# Interface substitutions in a minibinder against a bacterial VOC family protein

The starting design was a 65-residue, three-helix minibinder modelled against several strands and loops of a bacterial VOC family protein. All structures and binding effects described here were computed, and none was measured.

Target sequence: MATVDPIPEGYPRVTPYLHVDGASAAIDFYTEVFGATERVRMPGDTPDRIGHAELQLGNSVIMLSDEFPSVGALGPKSIGGSPVTLHVYVDDVDGVFDKAVRAGARALEEPTDQFYGDRSGQFDDPFGHRWNIASHVEDVPPDEMQRRMADPSNQ

Starting design: REYFNEDGKFNEEWIKEVLEAYEKYFKGGKLYPFLSKKAFKKMLEAIKNNDPKAYYKKFKEEIEK

Here is the predicted structure of the unmutated complex.
Amino acid sequence: MATVDPIPEGYPRVTPYLHVDGASAAIDFYTEVFGATERVRMPGDTPDRIGHAELQLGNSVIMLSDEFPSVGALGPKSIGGSPVTLHVYVDDVDGVFDKAVRAGARALEEPTDQFYGDRSGQFDDPFGHRWNIASHVEDVPPDEMQRRMADPSNQ
Amino acid sequence: REYFNEDGKFNEEWIKEVLEAYEKYFKGGKLYPFLSKKAFKKMLEAIKNNDPKAYYKKFKEEIEK
């Protein structure tokens, strides 16, 4: 008889754990830009640094901390980039993109309607993590999708 | 959000928030990719006892291993 739930409630199956230089500012950025809400933050090795924080974003969670290279907690500053793009669906791609850029993000792709029914844009946040933001704006039926994929203008 | 009162102790409201988050979300103890359950337990006890010195000592020990 199972007495412990191996997958705790309140956590999705996959959760990114981000390391950044300046995690307190990163929490402010993700709160302002994505509308995330802070579950908890705990100090790291000094009061100015974050040892662990969790943000709720819809039905997902973002975990984050400052960088601690001695134990392998490396972020974009230490690595020189990020090996992943974080994809997030939002209600208002244009609004989120504008907030991100005003808050210091580097625009990579302006919001655009894609042939497959999403409106999407892409930016690097000020901490070096890459985000693809999207809103599903059209349900494209399979035969129409095949036609669009064959259209040279959608390359 | 402030961790500390002017006297250098943890802010009591923050302590309450951490303990509530522990009860609500942290079930199963999976929280830090670089901390053991034993280390986290000691750090949580430091928070409960409003002992910032013990908290930082333990955290620093863990990142120096």

Binder helix 1 lay along the target strand running from Glu38 to Pro43, presenting Trp14, Ala21, Tyr25 and Phe26. Binder helix 3 followed the target from Pro43 into the Gly44–Pro47 loop using Tyr55, Tyr56, Phe59 and Lys60, and its Ile63 reached a second target loop around Phe68. The binder's N-terminal residues lay near target Glu38, Arg41 and Pro47, while its Tyr32–Phe34 segment met target His52, Tyr17 and the Phe68 loop.

## Helices 1 and 3 along the target strand

The variant combining K27H and Y55L was a predicted regression from the starting design, which remained the working design. Binder Lys27 had only grazed target Pro8, whereas binder Tyr55 had rested on target Met42 and Pro43 and hydrogen-bonded to the Pro43 backbone. Leucine cannot form a side-chain hydrogen bond, but the variant could not be placed reliably, so this explanation was tentative.

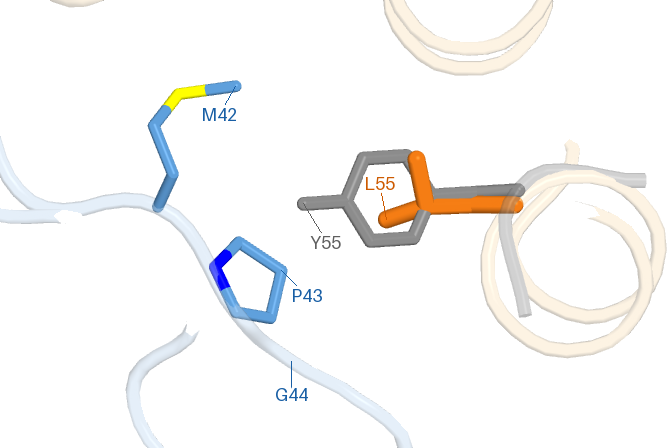
Y55L beside target Met42, Pro43 and Gly44, with the old side chain gray, the new one orange and target residues blue. Each close-up shows one of several predicted models, with close polar atoms joined by dashes; the text counts only contacts that most of the models share.

Calculations indicated that W14T with Y25L disfavored complex formation. Binder Trp14 had hydrogen-bonded to the backbone of target Arg41 and covered Pro43, and binder Tyr25 had lain against target Tyr11 and Arg39. Neither smaller replacement kept a persistent contact, and a new one between binder Val18 and target Met42 apparently did not compensate.

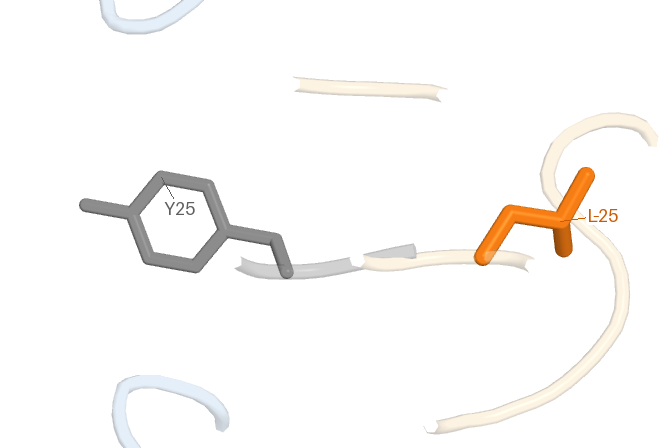
Y25L, with the earlier binder superposed on the new pose and no target residue near enough to draw.

For W14Q with Y55S, predicted binding was greatly weakened. The pair removed two aromatic side chains from target Pro43, each belonging to a residue that had also hydrogen-bonded to the target backbone. Smaller polar groups would plausibly cover the proline poorly, although no dependable pose was available to show this.

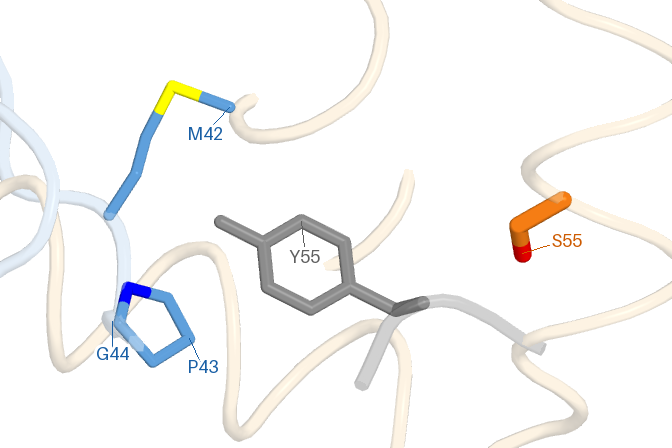
Y55S superposed on the earlier pose, beside target Met42, Pro43 and Gly44.

Relative to the working design, Y25E with I63G made the modelled interaction much weaker, leaving the binder's position uncertain. Binder Ile63 had fitted against target Asp45, Phe68 and Val71, with a hydrogen bond from its backbone to Ser70. Glycine offers no side chain for that packing, and losing the ring beside target Tyr11 and Arg39 may have added to the cost.

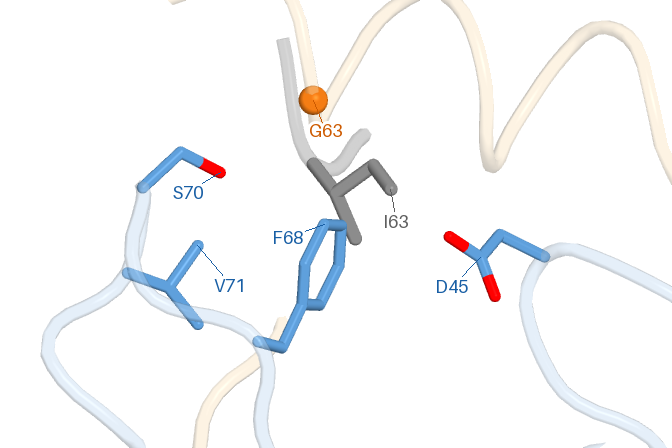
I63G with target Asp45, Phe68, Ser70 and Val71.

The binder with W14Q and F26W was predicted to be comparable to the working design and was not retained. Binder Gln14 lost the contacts of tryptophan. Binder Trp26, however, kept those of phenylalanine with target Val40 and Glu54, reached Met42 and His52, and hydrogen-bonded to Tyr11 and Glu54. Binder Tyr3 also picked up a hydrogen bond to the target Arg41 backbone, so gains may have offset losses.

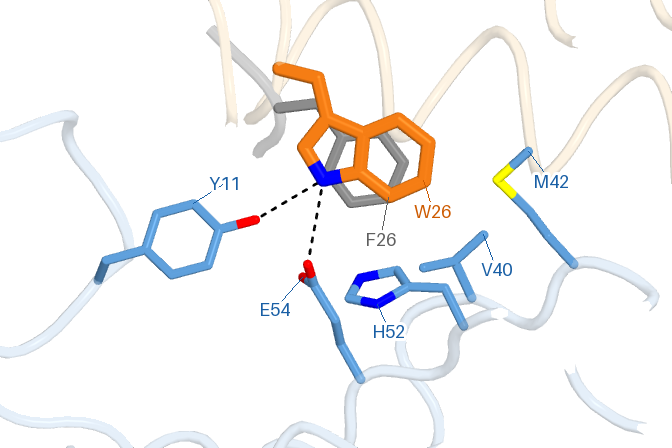
F26W with target Tyr11, Val40, Met42, His52 and Glu54.

## The binder N terminus and the target Gly44–Pro47 loop

R1Q with F4L was a computed improvement and became the working design. Binder Gln1 gave up the arginine's salt bridge to target Glu38, and binder Leu4 took over the nonpolar contact with target Pro47. Elsewhere, binder Tyr25 and Leu31 gained target Gly10 and His52, respectively, while binder Lys30 left target Tyr11. The salt bridge appeared dispensable, but the contacts did not clearly explain the gain.

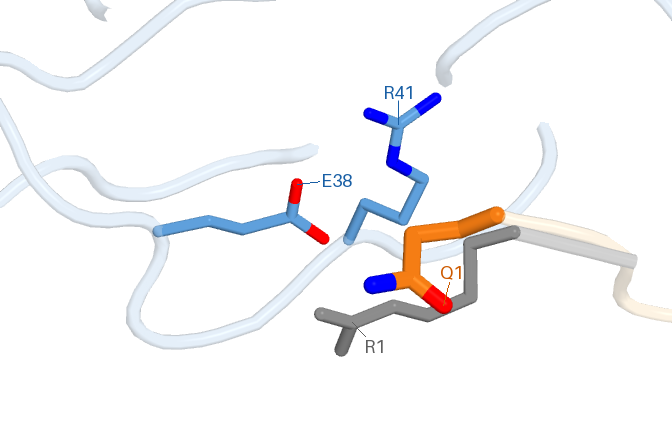
R1Q with target Glu38 and Arg41.

Calculations indicated that Y56F with K60Q was roughly neutral toward complex formation, and the pair was not adopted. Binder Phe56 lay against target Pro43, Asp45, Thr46 and Pro47 just as tyrosine had, suggesting that the hydroxyl contributed little. Binder Gln60 stayed on target Asp45 and added a hydrogen bond to its backbone, without evident net benefit.

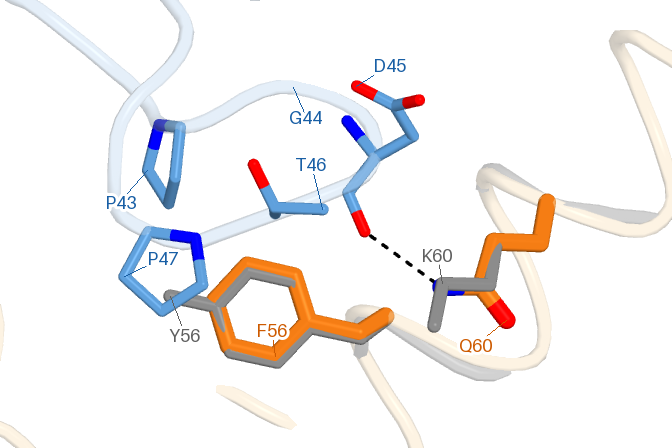
Y56F and K60Q along target Pro43 to Pro47.

For Y3F with K60M, predicted binding was essentially unchanged, and the working design stood. Binder Phe3 preserved the tyrosine's contacts with target Arg41, Met42, Pro43 and Pro47 and added Ile50. Binder Met60, like lysine, rested on target Asp45. Neither the hydroxyl at position 3 nor the positive charge at position 60 seemed necessary.

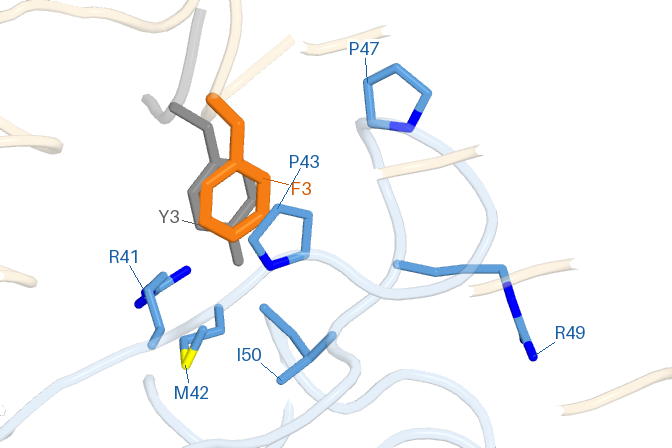
Y3F with target Arg41, Met42, Pro43, Pro47, Arg49 and Ile50.

Compared with the working design, Y3D, F26Q and Y55W together made the modelled interaction weaker. Binder Asp3 only brushed target Pro43 and Pro47, and binder Gln26 exchanged packing against target Val40 and Glu54 for a hydrogen bond to Tyr11. Binder Trp55 added contact with target Met42 and a hydrogen bond to the Gly44 backbone. The loss of two rings may have outweighed the new bonds, or tryptophan may itself have fitted poorly.

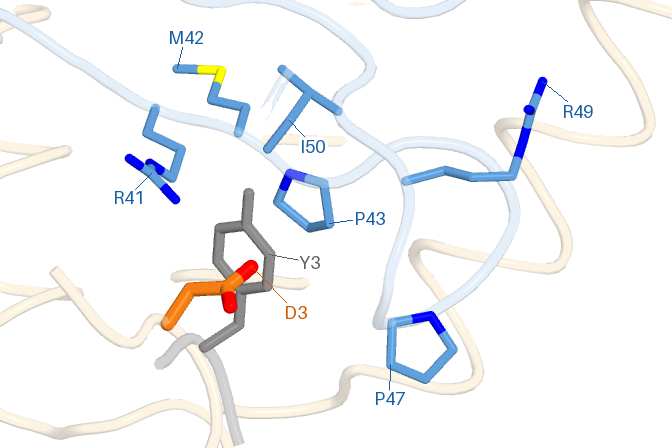
Y3D with target Arg41, Met42, Pro43, Pro47, Arg49 and Ile50.

## Helix 3 between target Pro43 and Phe68

The binder with Y56W and F59S was predicted to bind far more weakly than the working design. Binder Trp56 kept the tyrosine's contacts and added a hydrogen bond to the target Gly44 backbone. Binder Phe59 had spanned target Gly44, Asp45, Gly51 and Phe68, and serine held none of them. Glycines leave backbone exposed for a flat ring to cover, so losing that cover was a plausible cause.

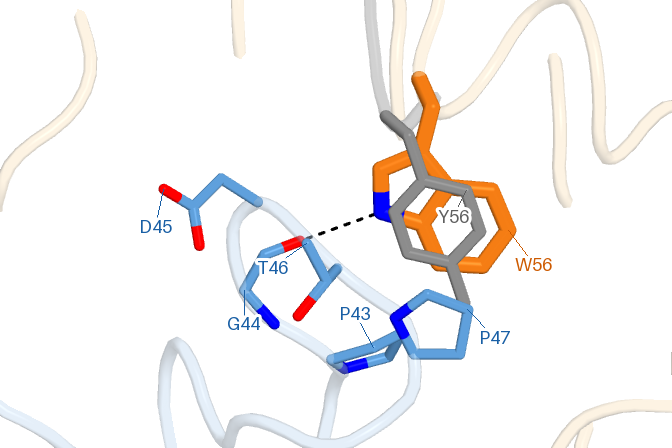
Y56W along target Pro43 to Pro47.

Y25L with F59Y was a large predicted regression. Binder Leu25 lost target Gly10 and scarcely reached Tyr11 and Arg39, whereas binder Tyr59 retained all the phenylalanine's partners. The shorter reach at position 25 and the cost of burying a hydroxyl at position 59 were both possible causes, and this variant could not separate them.

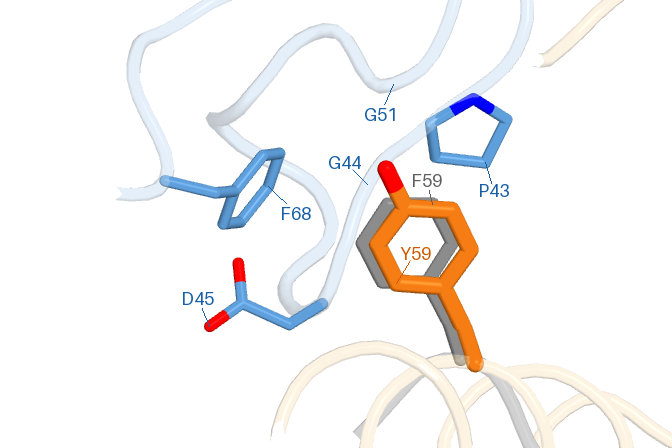
F59Y with target Pro43, Gly44, Asp45, Gly51 and Phe68.

Calculations indicated that Q1K with Y55K strongly disfavored complex formation, and no reliable pose emerged. Binder Gln1 had been only marginally in contact with target Glu38 and Arg41. The likelier cause was therefore at binder position 55, where a flexible, charged chain replaced the ring on target Pro43.

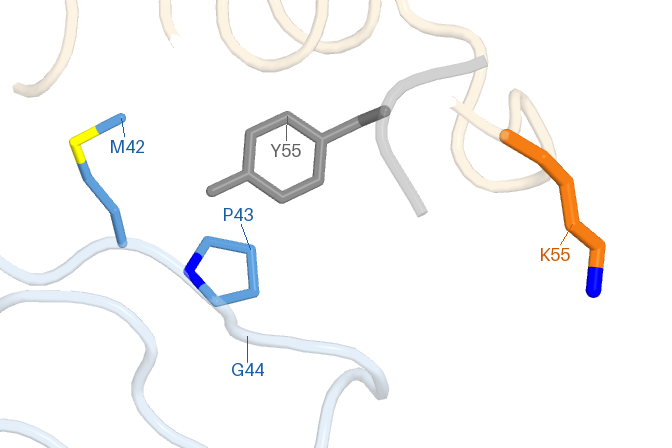
Y55K superposed on the earlier pose, beside target Met42, Pro43 and Gly44.

## The surface around target Met42 and Asp45

For L19E, Y32F and Y56F together, predicted binding improved, and all three entered the working design. Binder Phe32 kept the tyrosine's contacts with target Gly51 and His52 and added Met42, a suitable partner for a nonpolar ring. Binder Phe56 preserved the packing along the target loop, and position 19 had no lasting contact before or after. The new methionine contact offered one explanation, although no substitution was isolated.

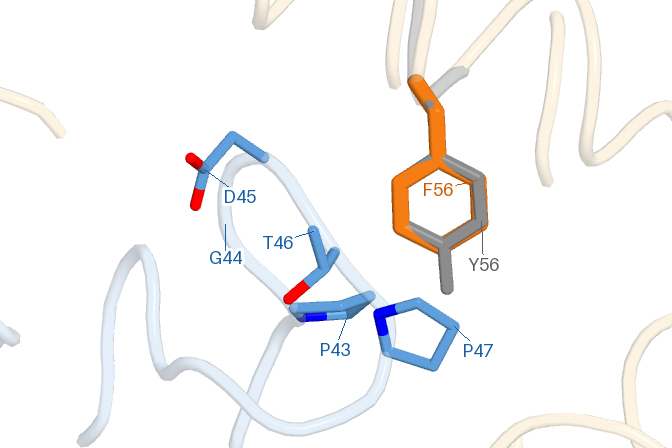
Y56F along target Pro43 to Pro47.

Relative to this working design, Y3H with Y25E made the computed interaction weaker. Binder His3 stayed on target Pro43 and hydrogen-bonded to the Pro47 backbone but lost Arg41 and Met42. Binder Glu25 remained against target Tyr11, hydrogen-bonded to it through its own backbone, and formed a salt bridge with target Arg39. These polar interactions, which carry a desolvation cost, apparently did not replace the tyrosine packing.

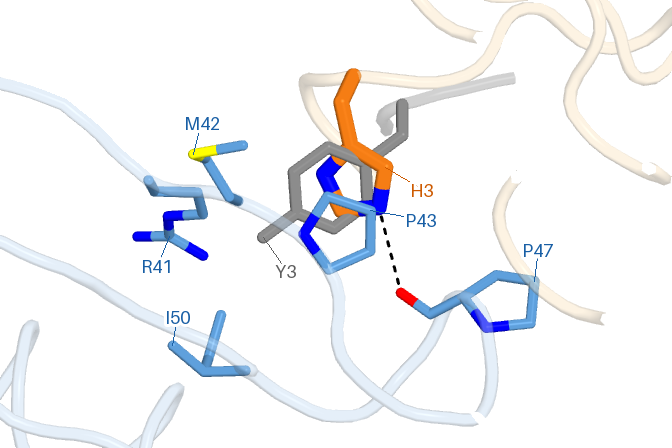
Y3H with target Arg41, Met42, Pro43, Pro47 and Ile50.

The binder with F40P and K60Q was predicted to bind more strongly and became the working design. Binder Gln60 again added a hydrogen bond to the target Asp45 backbone. Binder Phe40, in helix 2, had only skimmed target Met42, and proline made no sustained contact. Meanwhile, binder Phe26 gained target Met42, and binder Phe34 gained target Tyr17 and Ser65. Since K60Q had earlier been part of a neutral pair, a proline-induced adjustment of the binder may have contributed.

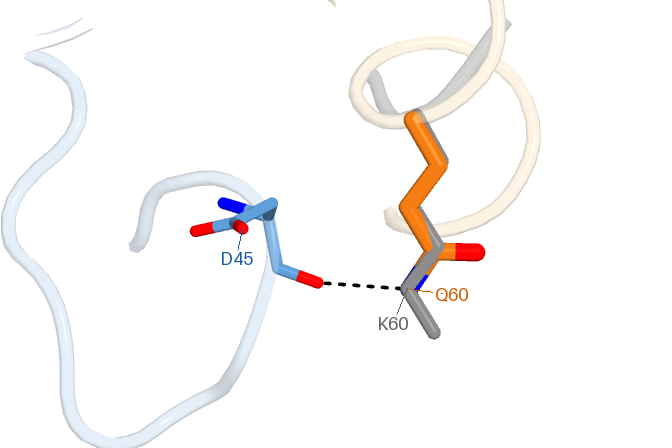
K60Q with target Asp45.

The combination of L44N, Y55E and Q60E was a large computed regression and gave no trustworthy placement. Binder Leu44 had been at the fringe of target Met42, while binder Tyr55 and Gln60 had hydrogen-bonded to the backbones of target Pro43 and Asp45, respectively. In the earlier pose, the substitutions would have removed a ring from the proline and brought negative charge near the aspartate, both probably unfavorable.

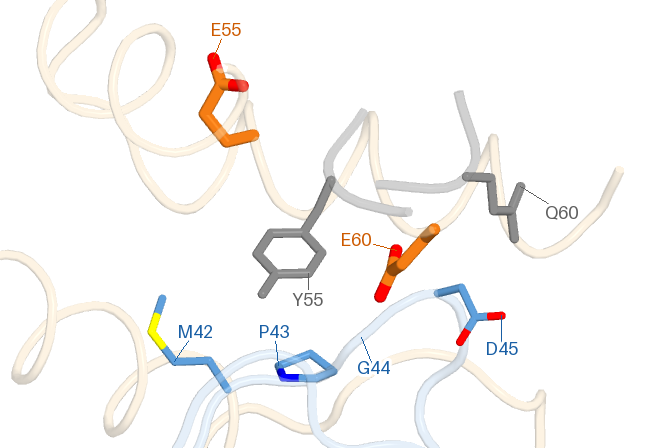
Y55E and Q60E superposed on the earlier pose, beside target Met42 to Asp45.

## The binder's central loop and the helices that follow

Calculations indicated that F34I with L44K disfavored complex formation. Binder Phe34 had extended across target Tyr17, His19, Ser65, Phe68, Val71 and Ala73, but isoleucine retained only Val71 and Ala73. The shorter, branched side chain seemed unable to reach the aromatic part of this patch. Binder Lys44 made no stable target contact and might also have disturbed the binder's own packing.

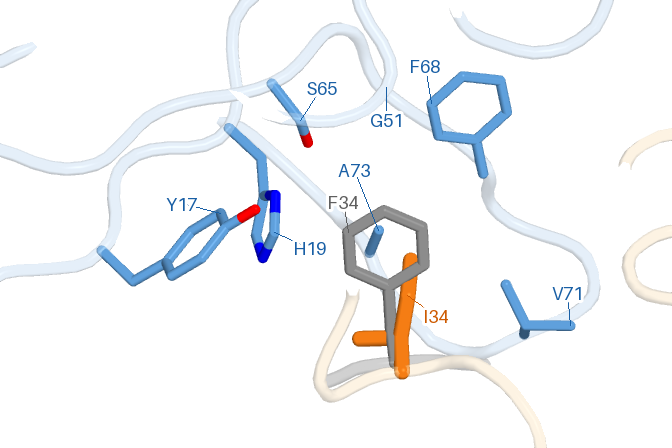
F34I with target Tyr17, His19, Gly51, Ser65, Phe68, Val71 and Ala73.

For L44V with Y55W, predicted binding was weakened. Binder Trp55 kept its hold on target Pro43 and again added Met42 and a hydrogen bond to the Gly44 backbone. Binder Val44 lost the leucine's slight contact with target Met42, and binder Phe32 also left that residue. The bulkier indole may have disturbed the packing there, but with gains as well as losses, the contacts did not settle the cause.

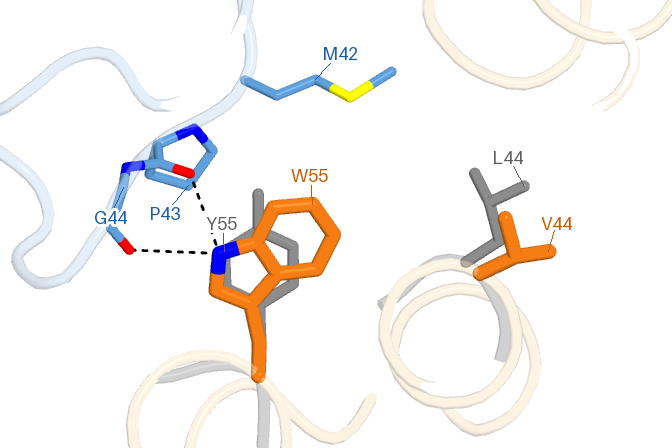
Y55W and L44V with target Met42, Pro43 and Gly44.

Relative to the working design, L31A with F59S made the modelled interaction much weaker. Binder Ala31 retained only a trace of the leucine's contact with target His52, and binder Ser59 again left the surface from target Gly44 and Asp45 to Gly51 and Phe68 without its ring. Binder Phe26, Phe32 and Phe34 also lost contacts. Both variants containing F59S fell sharply, implicating that substitution without isolating it.

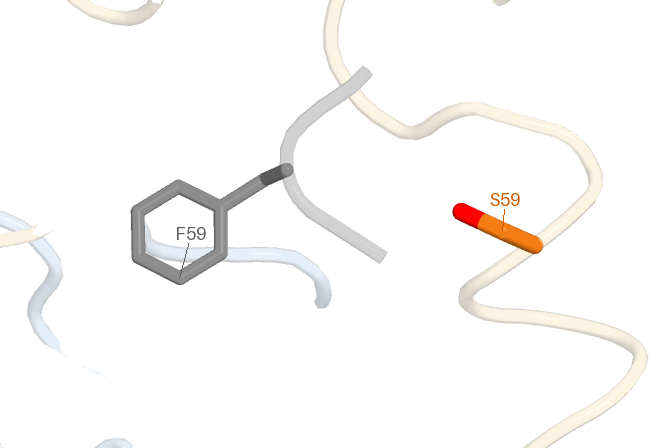
F59S, with the earlier binder superposed on the new pose and no target residue near enough to draw.

## The complete interface

The best design overall carried R1Q, F4L, L19E, Y32F, F40P, Y56F and K60Q. It was predicted to bind far better than the starting design, and its interface was modelled with confidence.

Final design: QEYLNEDGKFNEEWIKEVEEAYEKYFKGGKLFPFLSKKAPKKMLEAIKNNDPKAYFKKFQEEIEK

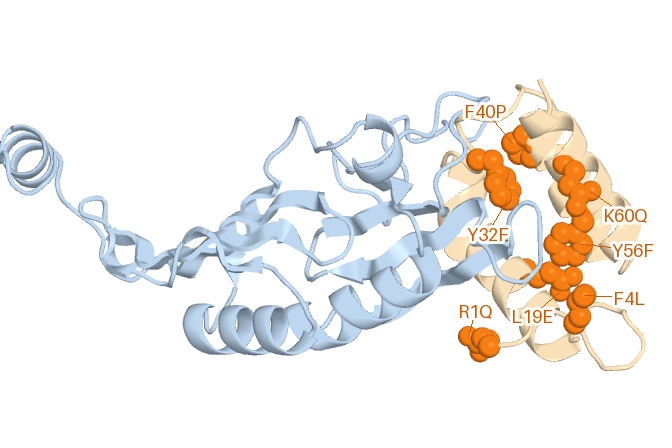
The final complex, with the target pale blue, the binder pale orange and side chains that differ from the start as orange spheres.

The predictions favored aromatic coverage of the target's Arg41–Pro47 segment and Phe68 loop, supported by hydrogen bonds to the target backbone. Because substitutions came in groups, preferences at single positions remained inferences. The most consistent were binder Tyr55 on target Pro43, binder Phe59 between the target loops, and binder Tyr25 against target Tyr11 and Arg39. Every variant that altered one of these fared worse, even with another aromatic residue at position 55 or 59.

Elsewhere in the binder, the predictions favored tyrosine or phenylalanine at positions 3 and 56, phenylalanine at 32 and 34, aliphatic bulk at 31 and 63, and a neutral hydrogen-bonding glutamine at 60. Binder Trp14 was replaced without predicted loss only alongside tryptophan at position 26. The calculations argued against small or charged replacements for the interface rings, acidic residues near target Asp45, and giving up ring packing for extra salt bridges or hydrogen bonds.